Fitting a minibinder to a fungal HPt domain

The target, a fungal HPt domain-containing protein, presents a helical patch of nonpolar side chains bordered by aspartates and glutamate. The chemical problem is how to cover the oily surface while accommodating the charges beside it. All structures and outcomes here are a structural model's predictions, plausible but untested by experiment.

Target sequence: MRDNIIDMGIFEQLLEMDDDEERDFSKGIAVDFISQTEAKLNEMDASLSQKNLQSLATLGHFVKGSCAAFGFTELKETCEQIQNYGRKVDRSGLPLTLTVDECLAKLSELLADAQKQYFEAKAWLKEFYGM

Starting binder, 88 residues: VNAFFIIDEAELRPFKNRSILLLFKRIEEYMKKLAKASKKDKPKIKKKLRRLLKFLNKLAEANYPESDPQYKFVQKLIKDVEKFIKKN

Each variant adds substitutions to the incumbent, the best design so far. Target residues are labelled as such; all others belong to the binder.

What does N17D+R18V+A62Q do? Loop residue N17 and nearby R18 graze target D32 and Q36, while A62 in helix 3 rests on target G65. Prediction: the variant is expected to be a weaker binder. Q62 hydrogen-bonds to target S66 and D17 to target Q36, and V18 meets target D32. Removing a positive charge and adding a negative one beside that aspartate may outweigh the new bonds.

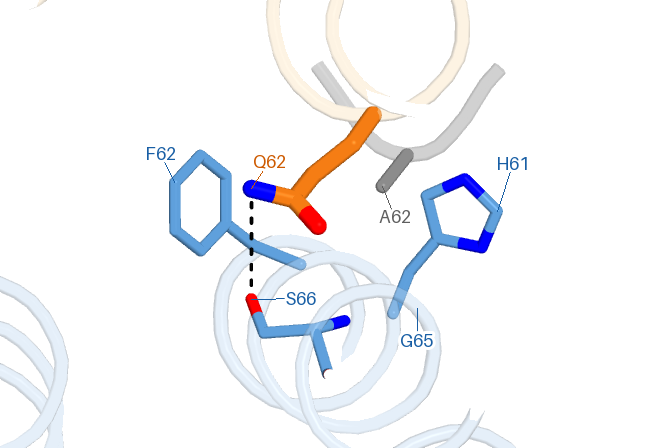
A62Q near target F62, G65 and S66, with the old side chain gray, the new one orange and target residues blue. Dashes in these pictures mark polar contacts in a single prediction; some don't hold up in repeat predictions, and the text doesn't count them.

How about Y30R+L52G? Y30 in helix 2 hydrogen-bonds to target D19, and L52 in helix 3 covers target M17 and F25. Prediction: a much weaker binder is expected. R30 forms a salt bridge with target D19, but G52 hardly reaches target M17. Glycine probably leaves a cavity and loosens the helix.

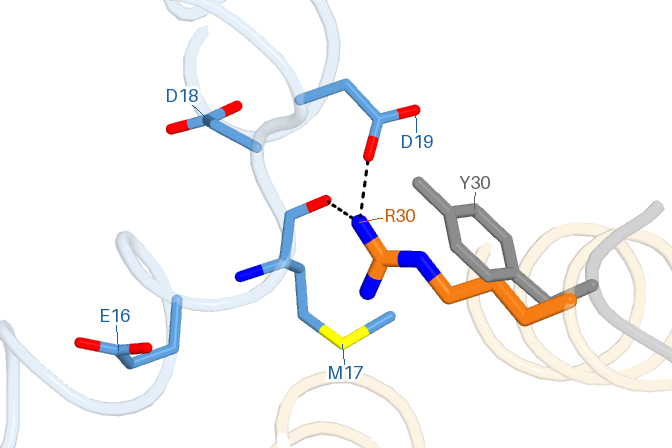
Y30R beside target M17 and D19.

What follows from L22V+F55V? L22 lies against target F25 and I29, and F55 spans target L14, M17, I29 and A69. Prediction: this pair is expected to bind far more weakly. Both valines miss target I29, and V55 also loses target A69, suggesting that they are too short to fill the patch.

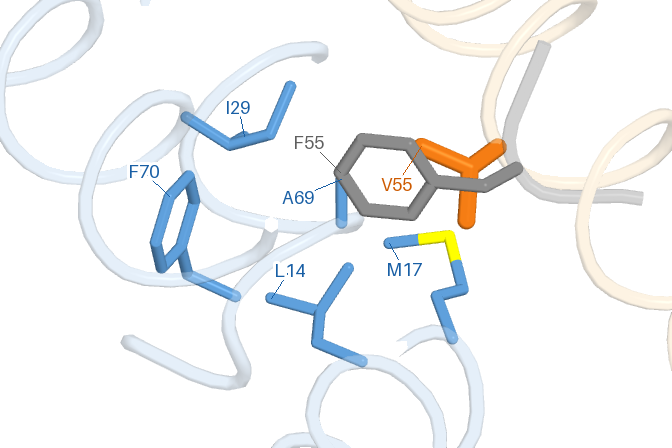
F55V among target L14, M17, I29 and A69.

How does L23A+L59D fare? L23 leans on target F25, and L59 brushes target A69. Prediction: expected binding falls sharply. A23 scarcely meets target F25, and D59 has no lasting partner on the target. Lost nonpolar cover and a charge near oily surface could both contribute.

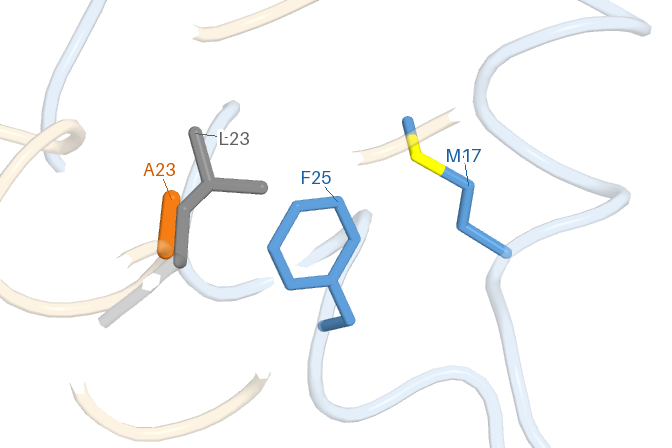
L23A near target M17 and F25.

What about R26Y+R51E+N63D? R26 pairs with target D19, hydrogen-bonds to the target M17 backbone and lies along target F25. R51 pairs with target E16, and N63 touches target F62. Prediction: the result is expected to be a far weaker binder. The model cannot place it reliably, perhaps because two positive charges are lost and two negative ones added against an acidic site.

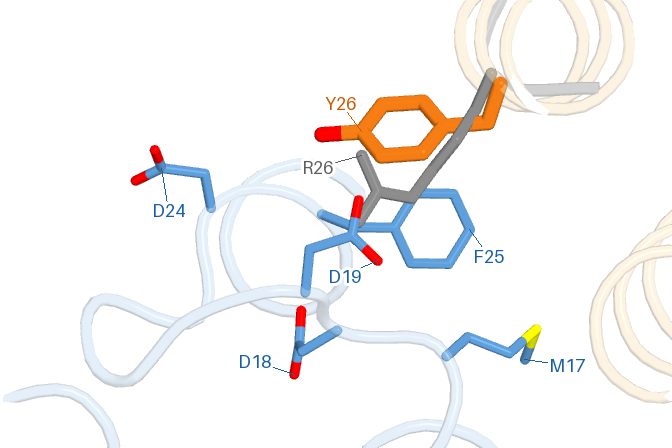
R26Y with target M17, D19 and F25.

And N17D+R26K+K58E? N17 skims target D32, R26 bridges target M17, D19 and F25, and K58 rests on target A69. Prediction: the variant is expected to bind about as well as the incumbent, which stays. K26 loses the backbone bond but keeps the salt bridge and target F25, so a long cation may suffice. E58 still touches target A69, and D17 appears tolerable here despite neighbouring target D32.

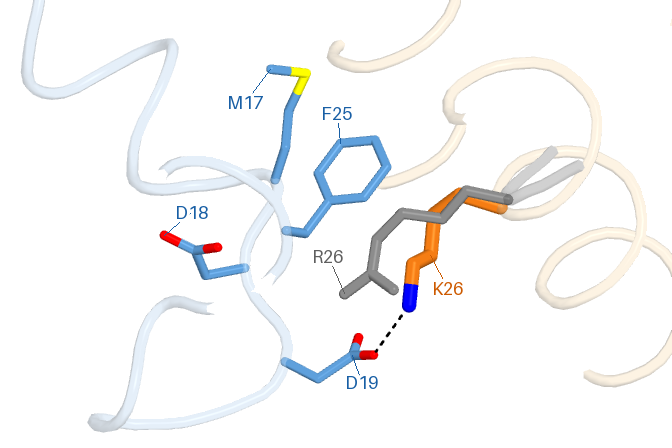
R26K beside target M17, D19 and F25.

What comes of L22A+L23E+L52M? All three leucines touch target F25. Prediction: much weaker binding is expected, and no dependable arrangement emerges. Shrinking one leucine and charging another plausibly spoils the cluster around that ring, though methionine's share is unknown.

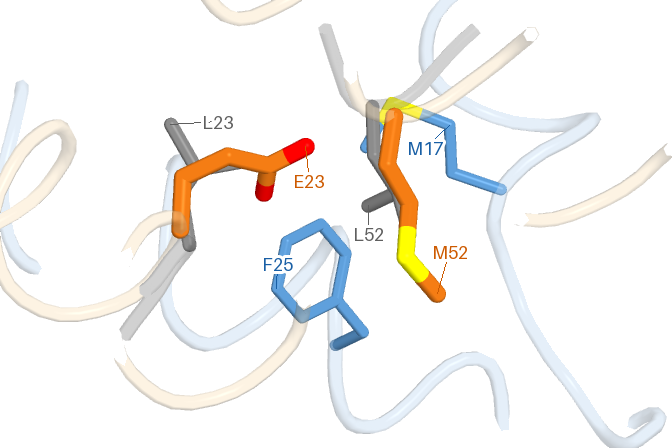
L52M and L23E near target M17 and F25.

Where does N17S+Y30R+A62Y lead? N17 lightly meets target D32, Y30 bonds to target D19, and A62 sits over target G65. Prediction: this is expected to be a weaker binder. S17 stays peripheral, R30 pairs with target D19, and Y62 touches target H61 and G65. Unchanged K48 loses target M17, so the larger residues may disturb the fit.

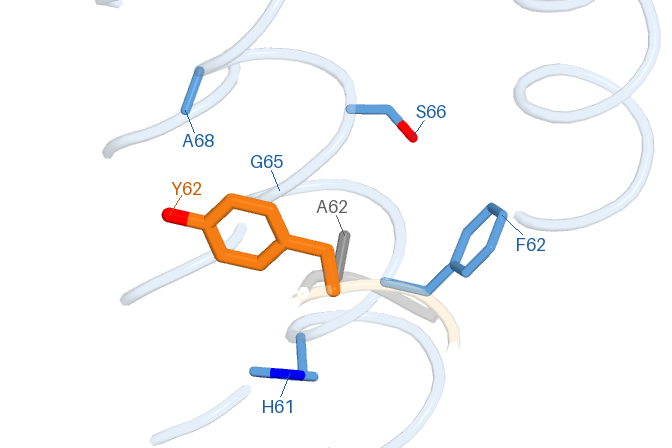
A62Y near target H61 and G65.

What happens with F55V+E61Q+N63L? F55 sits amid the nonpolar patch, E61 makes a backbone hydrogen bond with target H61, and N63 meets target F62. Prediction: expected binding drops steeply. L63 retains its neighbour, but Q61 loses its bond and V55 again misses target I29 and A69. The repeat points toward a need for bulk at position 55, without isolating it.

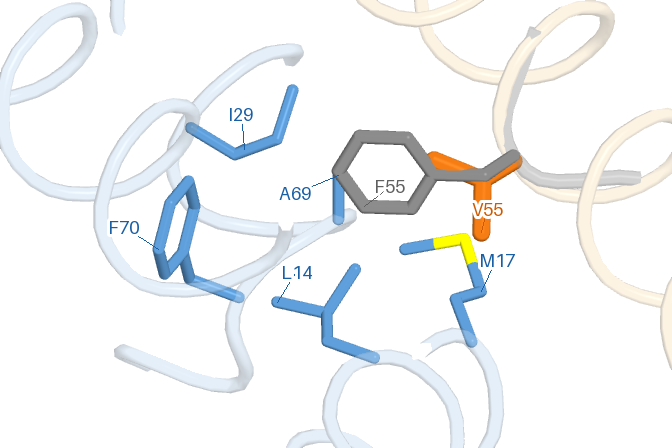
F55V facing target L14, M17, I29 and A69.

How does I6K+N17S compare? Both positions lie in loops, I6 making no persistent target contact and N17 grazing target D32, Q36 and F62. Prediction: the variant is expected to be a stronger binder and becomes the incumbent. K6 stays clear of the target and S17 only brushes target D32, so contacts do not explain the gain. Both substitutions carry forward.

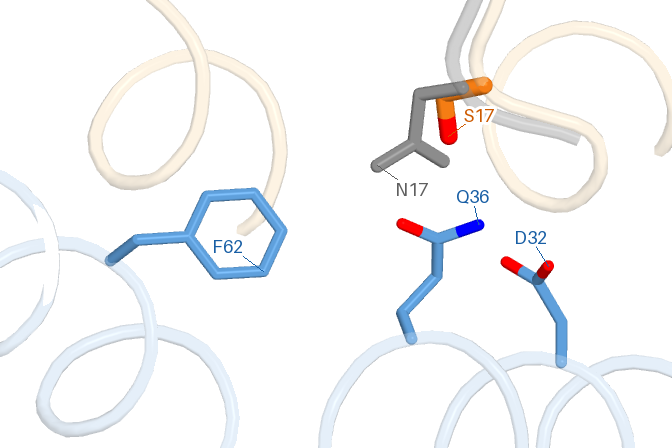
N17S near target D32, Q36 and F62.

What does L23F+L52M bring? Both leucines touch target F25, and L52 also covers target M17. Prediction: a weaker binder than the new incumbent is expected. F23 reaches target M17, F25 and I29, but M52 and unchanged L22 both lose target F25. The added ring may crowd its neighbours.

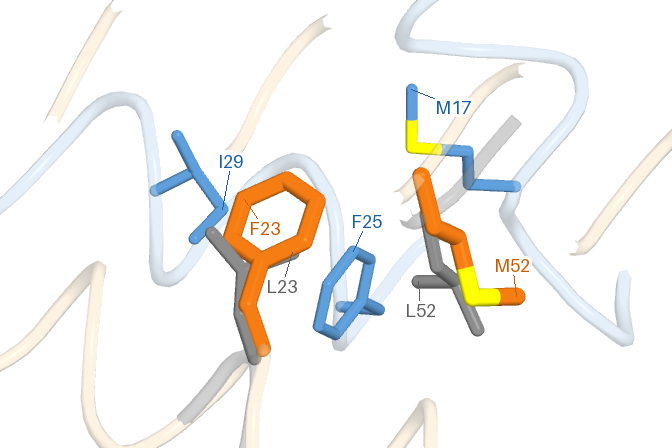
L23F and L52M around target M17, F25 and I29.

What of L52F+K58W+A62W? Along helix 3, L52 touches target M17 and F25, K58 target A69, and A62 target G65. Prediction: the trio is expected to bind much more weakly. The tryptophans reach further, to target H61, K64 and A68, but F52 loses target F25, and E61 and N63 lose their partners. The rings may prop the helix away.

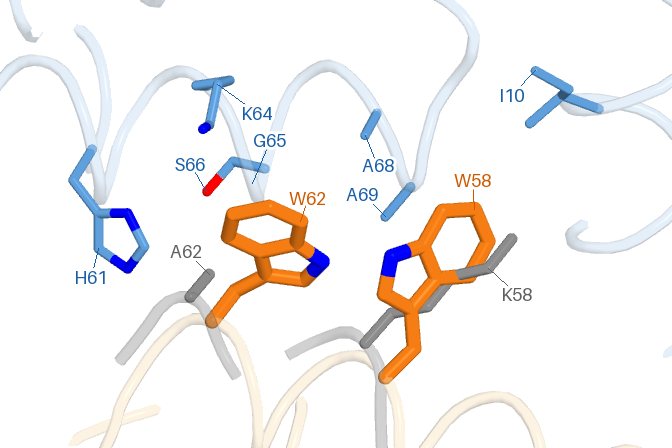
A62W and K58W along target H61, K64, G65, A68 and A69.

How does F55I+N63L turn out? F55 spans the nonpolar patch, and N63 adjoins target F62. Prediction: it is expected to be a weaker binder. L63 keeps that contact, but I55 holds only target L14, and both Y30 and K48 lose their bonds to target D19. Branched isoleucine apparently lacks the ring's reach.

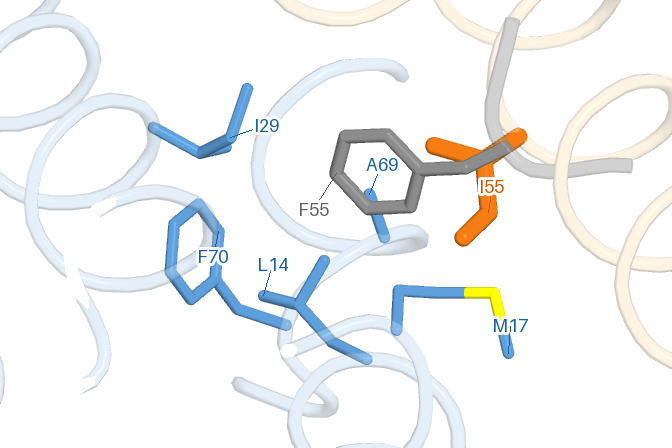
F55I among target L14, M17, I29 and A69.

What is the effect of S19Y+L22F+E61Q? S19 hydrogen-bonds to target D32 through backbone and side chain, L22 touches target F25 and I29, and E61 bonds to target H61. Prediction: a large loss of binding is expected. Y19 trades its bonds for contact with target I29, S66, A69 and F70, F22 loses target F25, and Q61 disengages. New nonpolar contact seemingly cannot repay these losses.

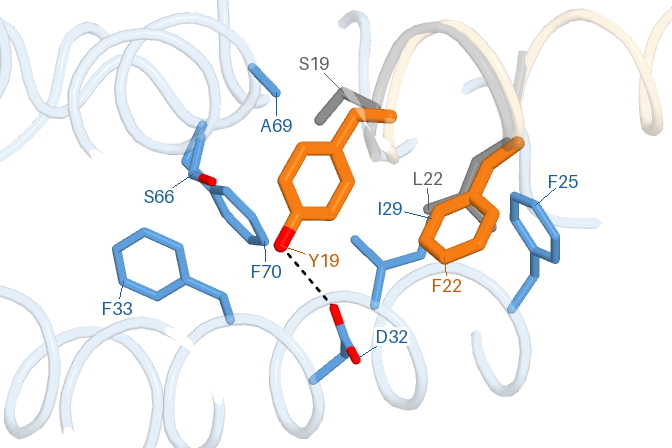
S19Y and L22F near target F25, I29, D32 and F70, with the old binder overlaid on the new pose.

And S19P+K48Q? S19 holds target D32, while K48 pairs with target D19, touches target M17 and bonds to the backbone of target E16 and D18. Prediction: this variant is expected to be a far weaker binder. The binder shifts, leaving P19 against target A69 and Q48 bonded to the target M17 backbone. Proline has neither a hydroxyl nor a backbone NH, which may cost the anchor at target D32.

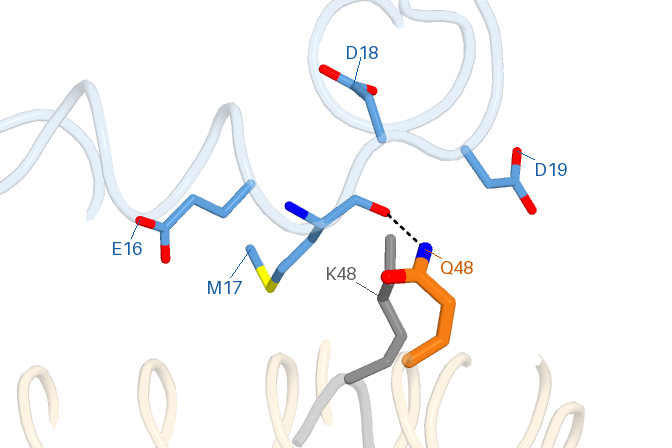
K48Q beside target E16, M17, D18 and D19.

What results from S19M+L22Y+Y30N? In helix 2, S19 bonds to target D32, L22 covers target F25 and I29, and Y30 bonds to target D19. Prediction: binding is expected to weaken greatly. M19 meets target I29, S66 and F70, Y22 adds target G28, and N30 loses touch. Again, forfeited hydrogen bonds may matter more than added bulk.

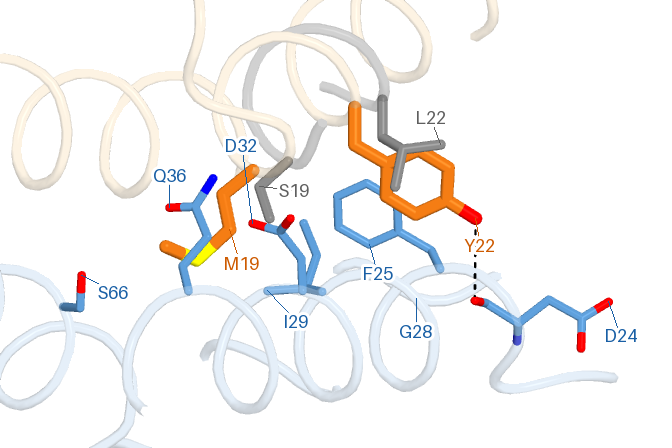
S19M and L22Y near target F25, G28, I29 and D32.

What about R26W+A62T? R26 links target M17, D19 and F25, and A62 faces target G65. Prediction: expected binding is far weaker, with no trustworthy placement. Like tyrosine and unlike lysine, tryptophan cannot form the salt bridge, a likely cause, although threonine may contribute.

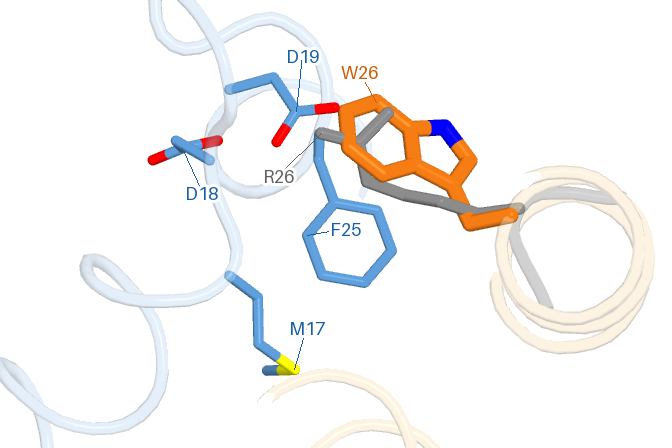
R26W with target M17, D19 and F25.

How does K48I+R51L+N63Q fare? K48 and R51 form salt bridges with target D19 and E16 respectively, and N63 touches target F62. Prediction: the variant is expected to be a stronger binder and replaces the incumbent. I48 only skims target E16 and M17, L51 lies against target Q13 and E16, and Q63 keeps target F62. K47 now pairs with target E16, and F55 reaches target F70. The lost salt bridges may have been worth little in water, but no single substitution can be credited.

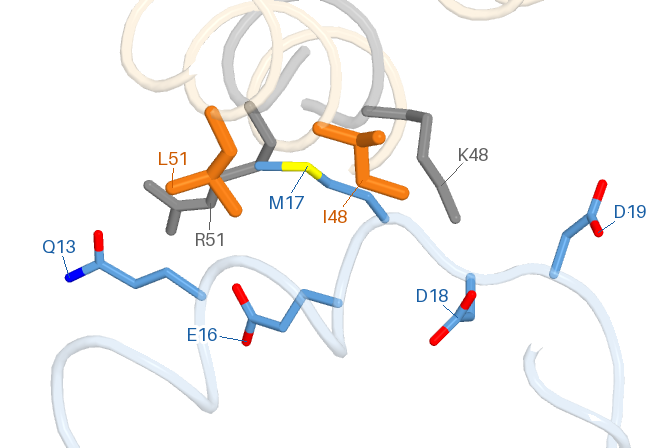
K48I and R51L near target Q13, E16, M17 and D19.

The best design overall carries I6K+N17S+K48I+R51L+N63Q. It has a confidently modelled interface and is expected to be a stronger binder than the start.

Final sequence: VNAFFKIDEAELRPFKSRSILLLFKRIEEYMKKLAKASKKDKPKIKKILRLLLKFLNKLAEAQYPESDPQYKFVQKLIKDVEKFIKKN

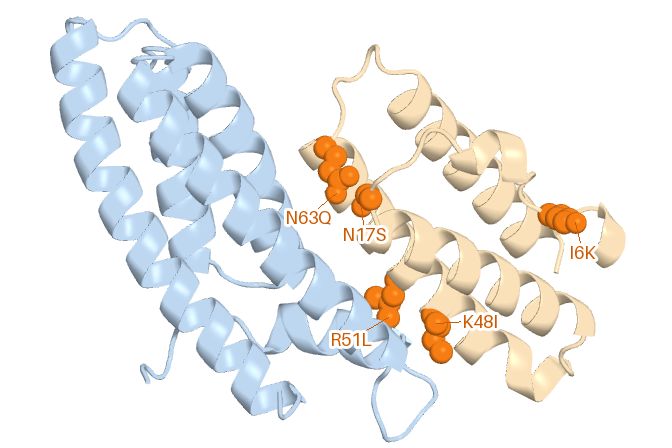
The final complex, with the target pale blue, the binder pale orange and side chains differing from the start as orange spheres.

What does this target want? Since substitutions always came in groups, each preference is an inference. The predictions favor phenylalanine at binder position 55, across target L14, M17, I29, A69 and F70, with leucines at 22, 23 and 52 around target M17, F25 and I29. They favor serine at 19, hydrogen-bonded to target D32, a long positive side chain at 26 for target D19, and small alanine at 62 over target G65. At the rim, positions 48 and 51 can be nonpolar, at least with K47 available to target E16.

The predictions argue against shrinking or charging the central nonpolar residues, placing aromatic rings at 26 or 62, and trading the hydrogen bonds of S19 for bulk.